The target is a putative monooxygenase from Paracoccaceae.

Target sequence: MALTILAQVRAVSGTEDQTRAEMTKLLAPTRAEAGCLFYDFYADNNDPCLFLFFEEWESRAHLEAHLQSPHLQACRAATADLGLTWVVNELSKVE

Starting antibody Fv, with heavy (HC) and light (LC) chains each numbered sequentially: VH: QVQLQESGGGLVQPRGSLKLSCAASGFTFSDYSMNWVRQAPGKGLEWVARIRKKLLNYATYYADSVRDRFTISRDDSQSMLYLQMNNLKTEDTGIYYCVRENKLGAMAYWGQGTTLTVSS VL: DIQLTQSPSSLAVSAGEKVTMNCKSSQNLDPSYFAVIKLAWYRQKPGQSPKLLIYWASNRASGVPDRFTGSGSGTDFTLTISSVQAEDLAVYYCKQSSKGNTFGGGTKLEIK

Predicted structure:
Amino acid sequence: MALTILAQVRAVSGTEDQTRAEMTKLLAPTRAEAGCLFYDFYADNNDPCLFLFFEEWESRAHLEAHLQSPHLQACRAATADLGLTWVVNELSKVE
Amino acid sequence: QVQLQESGGGLVQPRGSLKLSCAASGFTFSDYSMNWVRQAPGKGLEWVARIRKKLLNYATYYADSVRDRFTISRDDSQSMLYLQMNNLKTEDTGIYYCVRENKLGAMAYWGQGTTLTVSS
Amino acid sequence: DIQLTQSPSSLAVSAGEKVTMNCKSSQNLDPSYFAVIKLAWYRQKPGQSPKLLIYWASNRASGVPDRFTGSGSGTDFTLTISSVQAEDLAVYYCKQSSKGNTFGGGTKLEIK
Repeated sequence: MALTILAQVRAVSGTEDQTRAEMTKLLAPTRAEAGCLFYDFYADNNDPCLFLFFEEWESRAHLEAHLQSPHLQACRAATADLGLTWVVNELSKVE
Repeated sequence: QVQLQESGGGLVQPRGSLKLSCAASGFTFSDYSMNWVRQAPGKGLEWVARIRKKLLNYATYYADSVRDRFTISRDDSQSMLYLQMNNLKTEDTGIYYCVRENKLGAMAYWGQGTTLTVSS
Repeated sequence: DIQLTQSPSSLAVSAGEKVTMNCKSSQNLDPSYFAVIKLAWYRQKPGQSPKLLIYWASNRASGVPDRFTGSGSGTDFTLTISSVQAEDLAVYYCKQSSKGNTFGGGTKLEIK
């Protein structure tokens, strides 16, 4: 069944613009992937170092393919040395 | 070409102090995080301390075995990495390597090491 | 703290043979979502400084020959040398950086 993901990424102070620029590069190629239902990127209005991805995938297999995609691997390499931290939740909608 | 040259090792009595230095060349020093890694005689590798690059606000990290006794620091204008070691113990004896991370965060470039001996 | 246990502690093989050595972590190193497996392999030849061979469990560092392959996930990781050469005489260390930094105890490879 569909997977809903909320992924929070926190940048180190001073790296937020670079983090935003690199994460923004994911949007177009991810939205073009098979099984990507939506893939949206947000900046927190109060904390300039906090960003969130809100995403939905048709299946776990589609999410796993995304995690191995060339554009995700490129983003990992480009941001490997920025000290990013992540909190990721897999979610079920509550009525 | 990346070069790392450690210096300042020697013989020190227990509870003594010593400061190690590492001269770096061949790259923009402020762009890279740096580490000290040590190796006791005939033993394996042990990570000692890390200092992040300028972009990451020079944050520092220490192994539990050296916390509060050792201080890692850097001088980007001189391309120097330092390790101030206080209250030295015999178990601190070994070769100390200056290590530069690559841009993927791995310990890719190692110096030749400098030897510290802590003995009565 | 995360402990890494390497096995075997030593082994001897003939040139041209395939070698497999293991690194077991006391805690799961599997990444979630964006993160990478922070498991690396280093080679230390006699009298020399360590050299990075593998990062992120399976990626070869620049200049490392294709005969070196890293694999594994979770708690179990493997370094394989597909055709051992005389120059591969060394101690091999795994290292994790998921929580702190920890090296394994090493595997000594000898060539008969």

All structures and outcomes here are computed, and none has been confirmed by experiment.

HC A106N/LC A35E is predicted to make binding stronger. LC Ala35 only grazes target Arg76, whereas the longer Glu35 packs against target Trp86. HC 106 makes no stable contact as either Ala or Asn. The added packing may explain the gain, though the mutations arrive together, and both are carried forward.

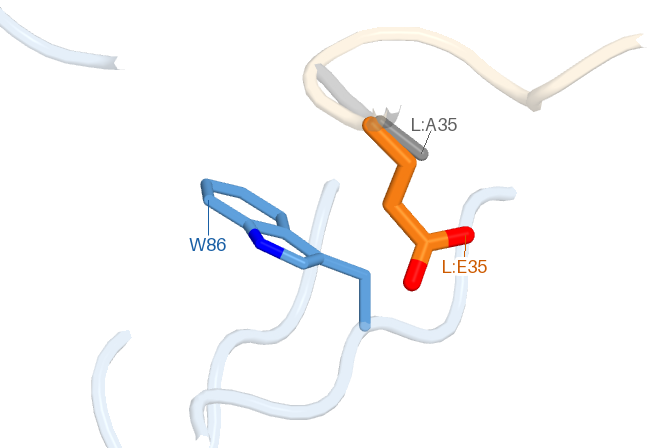
LC A35E beside target Trp86, with the old side chain in gray, the new in orange and the target in blue. Dashes in these pictures mark polar contacts in a single prediction; the description keeps to bonds found in a majority of the models.

Under LC S32L/F34E, predicted affinity drops sharply. LC Phe34 sits in a largely hydrophobic pocket formed by target Met23, Leu72, Cys75, Arg76 and Trp86. Glu34 finds a hydrogen bond to target Tyr39, but gives up much of that packing and brings its negative charge close to target Glu55. This probably outweighs anything LC Leu32 gains by reaching Trp86.

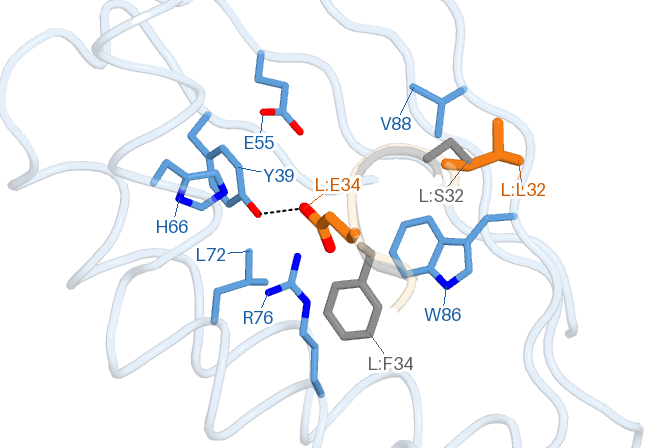
LC S32L/F34E with target Tyr39, Glu55, Leu72, Arg76, Trp86 and Val88.

Relative to the best design so far, HC L56Y/LC Y33R is predicted to bind much worse. LC Tyr33 packs against target Ile5, Ala7, Glu55, Leu67 and Val88, and hydrogen-bonds to Glu55. Arg33 forms a salt bridge there but loses Ile5 and Ala7, suggesting that charge cannot replace the ring's fit. HC Tyr56 adds hydrogen bonds to the backbone of target Asp81 and Leu82, while HC Lys53 loses its own to Asp81, so either site could contribute.

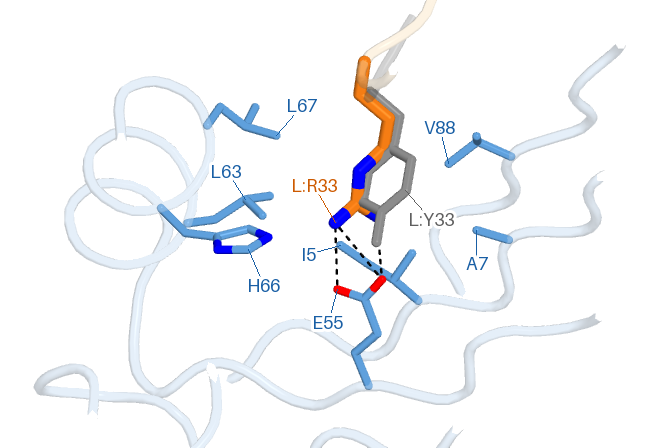
LC Y33R with target Ile5, Ala7, Glu55, Leu67 and Val88.

HC R52A/LC F34R weakens binding in the model. HC Arg52 only brushes target Asp81 and Gly83 here, so Ala removes little visible contact. LC Arg34 pairs with target Glu55 and hydrogen-bonds to Tyr39, but no longer packs on Met23, Cys75 or Arg76. With either charge now faring poorly, the pocket seems to prefer a nonpolar occupant.

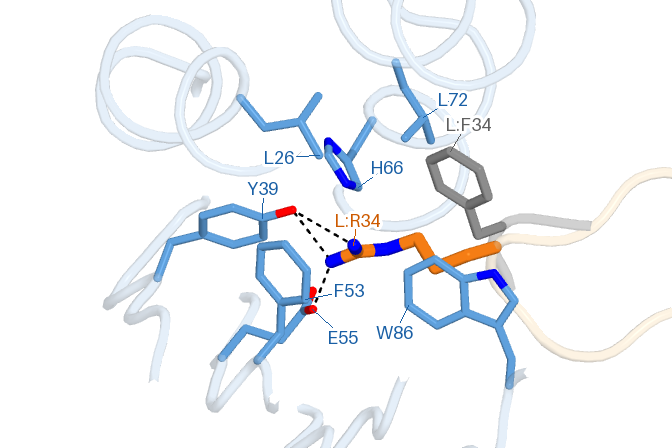
LC F34R with target Tyr39, Phe53, Glu55, Leu72 and Trp86.

With HC L56I/LC F34W, computed affinity moves downward. HC Ile56 packs on target Val12 and Leu82 just as Leu does, and LC Trp34 keeps the pocket contacts while adding target Leu26. Nearby, however, LC Tyr33 and Val36 lose contacts with target Arg76, and LC Trp56 comes off Ala80. The larger ring may fit only by displacing its neighbours.

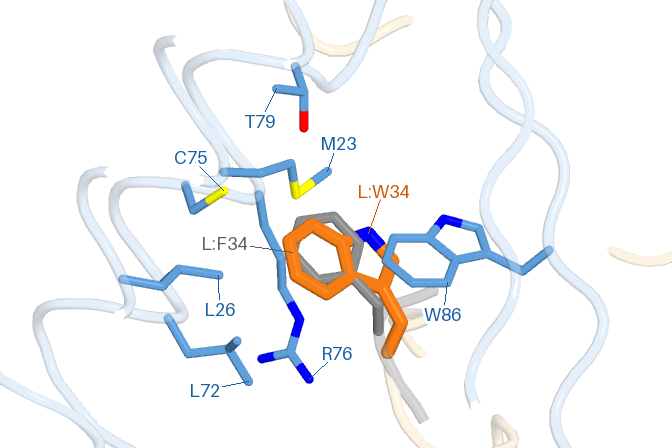
LC F34W with target Met23, Leu26, Leu72, Cys75, Arg76 and Trp86.

Compared with the best design so far, HC N102Q/LC Y33L is expected to bind far worse. HC 102 hardly reaches target Asp81 either way, although the salt bridge from HC Lys53 to Asp81 disappears. LC Leu33 retains some hydrophobic packing but loses target Ala7 and Glu55, having no hydroxyl to offer the carboxylate. Tyrosine plausibly suits this site because it supplies both a ring and a polar tip.

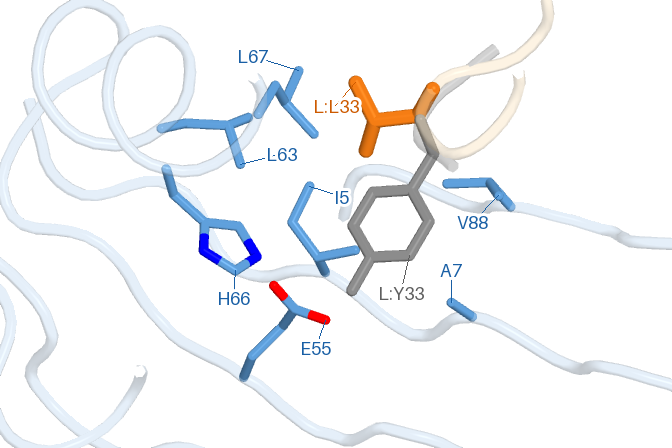
LC Y33L with target Ile5, Ala7, Glu55, Leu67 and Val88.

HC N57H/LC S32Y makes modelled binding stronger. Both original residues sit at the fringe of the interface. HC His57 now hydrogen-bonds to the backbone of target Ser13, while LC Tyr32 packs on target Val88 and hydrogen-bonds to its backbone. These additions seem to outweigh the loss of packing between LC Tyr33 and target Ile5, and between LC Glu35 and target Trp86. Both mutations are kept.

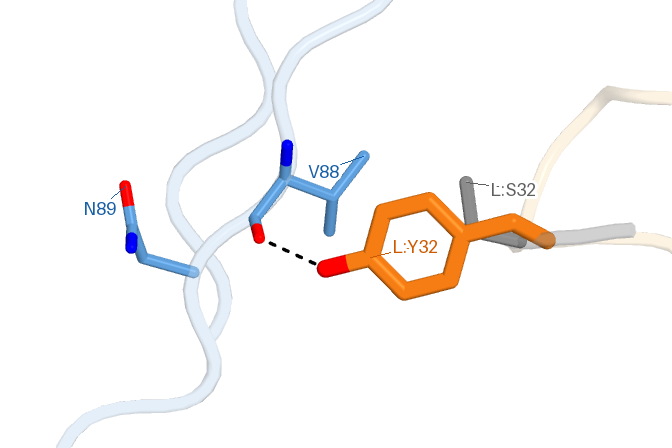
LC S32Y with target Val88 and Asn89.

Under HC G105Y/LC F34L, predicted affinity falls. Despite its size, HC Tyr105 merely grazes target Ala80, and HC Leu104 loses its packing there. LC Leu34 picks up target Leu26 but lets go of Met23 and Arg76, including the backbone hydrogen bond to Arg76. Hydrophobicity alone may not be enough in this pocket.

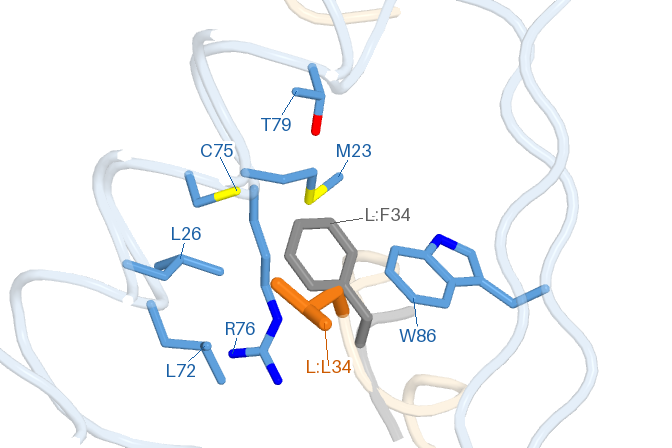
LC F34L with target Met23, Leu26, Leu72, Cys75, Arg76 and Trp86.

Against the best design so far, HC L55W/L56P is expected to bind much worse. HC Trp55 packs on target Thr15 as Leu does, while Pro56 keeps Val12 but loses Leu82. The surrounding CDR-H2 loop also suffers: Arg52 loses a salt bridge to target Asp81, and Lys53 and His57 lose their hydrogen bonds to the target backbone. Proline's restricted backbone may be reshaping the loop, though the bulky Trp could share the blame.

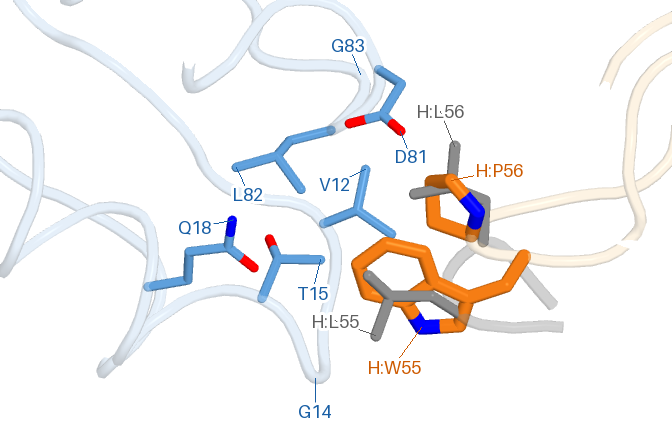
HC L55W/L56P with target Val12, Thr15, Asp81 and Leu82.

HC L55P/LC Y32W leaves predicted binding about the same. HC Pro55 keeps only glancing contact with target Thr15, and LC Trp32 still packs on target Val88 but lacks the hydrogen bond. Neither lost interaction appears essential, unless opposing effects cancel. The best design so far is unchanged.

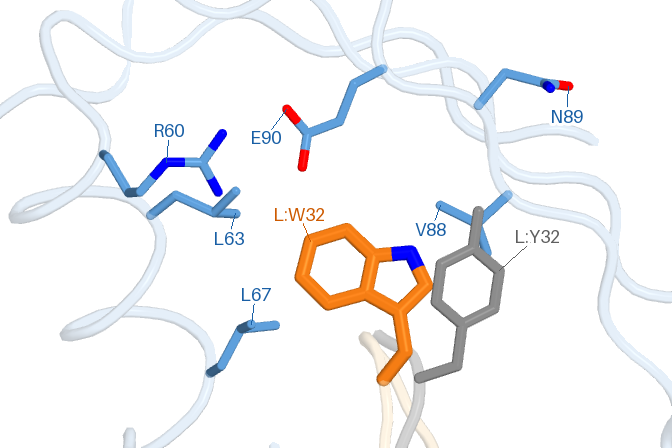
LC Y32W with target Leu67, Val88, Asn89 and Glu90.

With HC G105A/LC P31G, modelled affinity moves upward. The added methyl of HC Ala105 packs on target Asp81, which Gly scarcely reaches. HC Glu101 is no longer close to that like charge, although HC Arg52 loses its salt bridge to it. LC 31 makes no stable contact either way, but glycine may loosen the loop, as neighbouring Tyr32 switches its hydrogen bond from the target Val88 backbone to Glu90. Both mutations go forward.

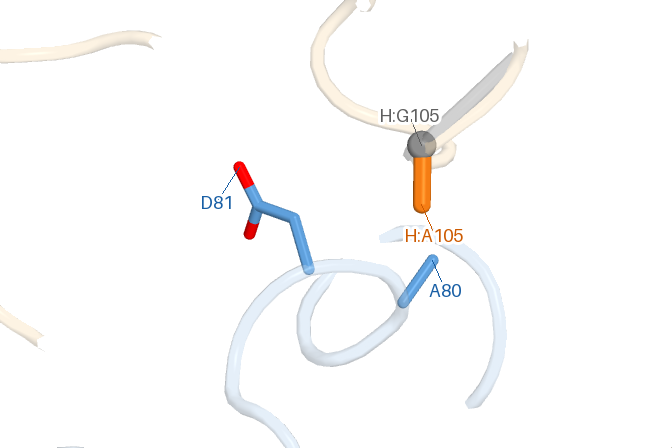
HC G105A with target Ala80 and Asp81.

Relative to this new best design, HC A105G/LC F34L is predicted to bind worse. Returning to HC Gly105 removes the packing on target Asp81 and brings back both the HC Arg52 salt bridge and the unfavourable approach of HC Glu101, tying those shifts to position 105. LC Leu34 keeps most pocket contacts but loses packing on target Arg76. Either mutation could account for the decline.

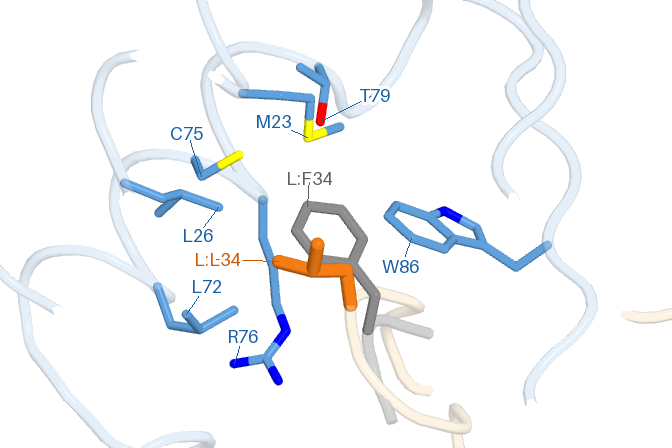
LC F34L with target Met23, Leu72, Cys75, Arg76 and Trp86.

HC K53A/LC Y32T is predicted to weaken binding. HC Lys53 engages target Asp81 through packing, a salt bridge and a hydrogen bond to its backbone, all of which Ala forfeits. LC Thr32 likewise loses target Val88 and Glu90. HC Lys103 picks up a salt bridge to Asp81, apparently too little to compensate.

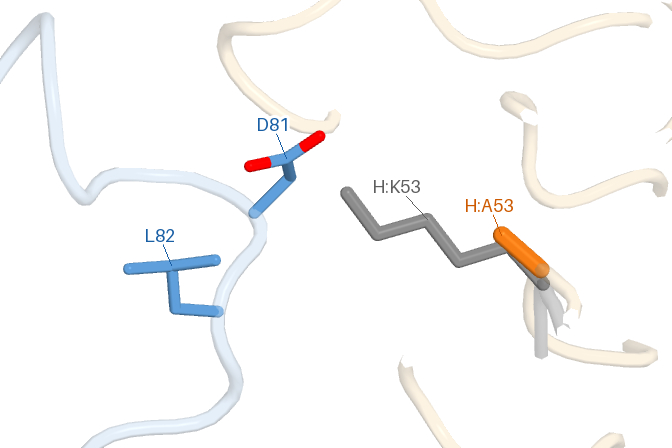
HC K53A with target Asp81 and Leu82.

Under HC K53R/N102R, expected affinity declines. HC Arg53 preserves the packing and hydrogen bond at target Asp81 but not the salt bridge, and Arg102 only skims that residue. In CDR-H3, Leu104 also comes off target Ala77, and Ala105 off Asp81. Placement of the positive charge seems to matter more than its amount.

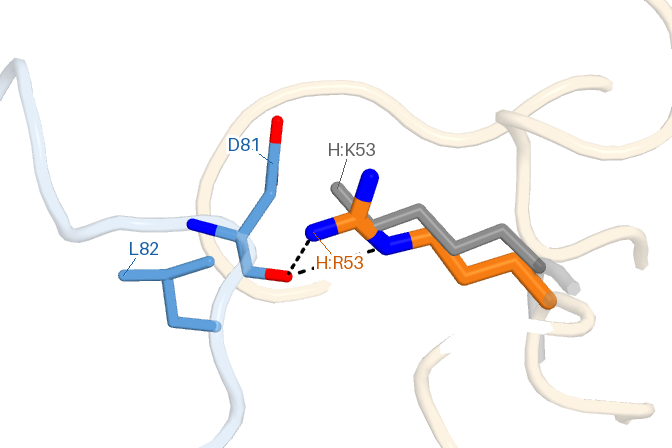
HC K53R with target Asp81 and Leu82.

Compared with the best design so far, HC H57N/LC F34L is expected to bind less well. Reverting to HC Asn57 removes the hydrogen bond to target Ser13, and LC Leu34 loses target Met23. Every design containing Leu34 falls behind, which points toward Phe, although Leu is never tried alone.

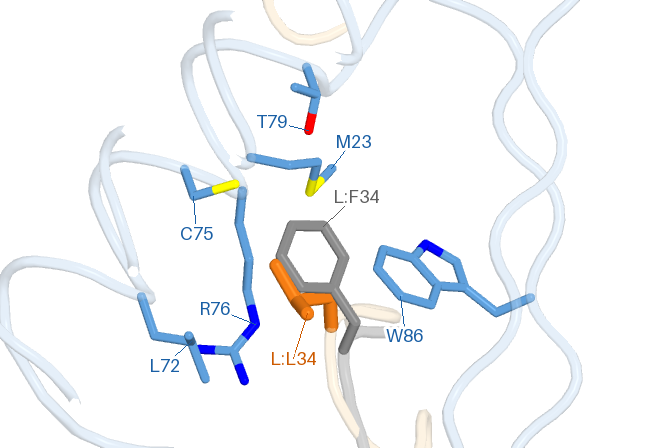
LC F34L with target Met23, Leu72, Cys75, Arg76 and Trp86.

The best design overall carries HC N57H/G105A/A106N and LC P31G/S32Y/A35E. Its interface is modelled with confidence, and it is predicted to bind far better than the starting antibody.

Final sequence: VH: QVQLQESGGGLVQPRGSLKLSCAASGFTFSDYSMNWVRQAPGKGLEWVARIRKKLLHYATYYADSVRDRFTISRDDSQSMLYLQMNNLKTEDTGIYYCVRENKLANMAYWGQGTTLTVSS VL: DIQLTQSPSSLAVSAGEKVTMNCKSSQNLDGYYFEVIKLAWYRQKPGQSPKLLIYWASNRASGVPDRFTGSGSGTDFTLTISSVQAEDLAVYYCKQSSKGNTFGGGTKLEIK

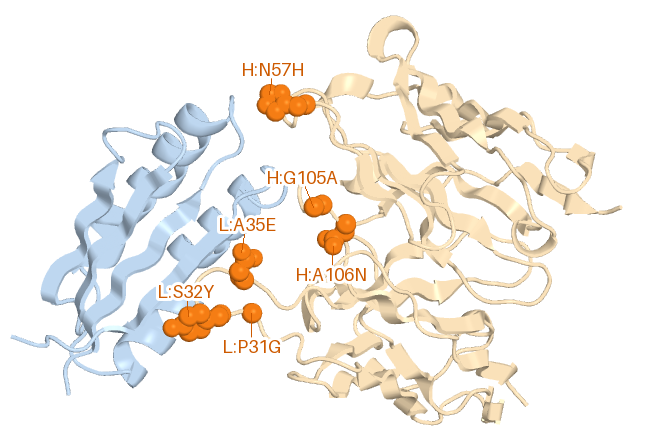
The final complex, with the target in pale blue, the binder in pale orange and side chains that differ from the start as orange spheres.

For this target, the predictions favor an aromatic anchor in CDR-L1: Tyr at LC 33, packing among the target's hydrophobic residues and hydrogen-bonding to Glu55, and Phe at LC 34, filling the pocket between target Met23, Leu72, Cys75 and Trp86. Both also make backbone hydrogen bonds to target Arg76. Next to them, LC 32 appears to want a ring against target Val88.

On the heavy chain, they favor Lys53 and a small Ala105 at target Asp81, Leu56 against target Val12 and Leu82, and His57 reaching the target Ser13 backbone, with Leu104 retained over target Ala77 and Ala80. HC 55 looks more tolerant. Since every design changes a pair of residues, these assignments remain inferences, but the predictions argue against charge or leucine at LC 33 and 34, extra bulk at LC 34 or HC 105, proline at HC 56, and mutations that cost HC Lys53 its salt bridge.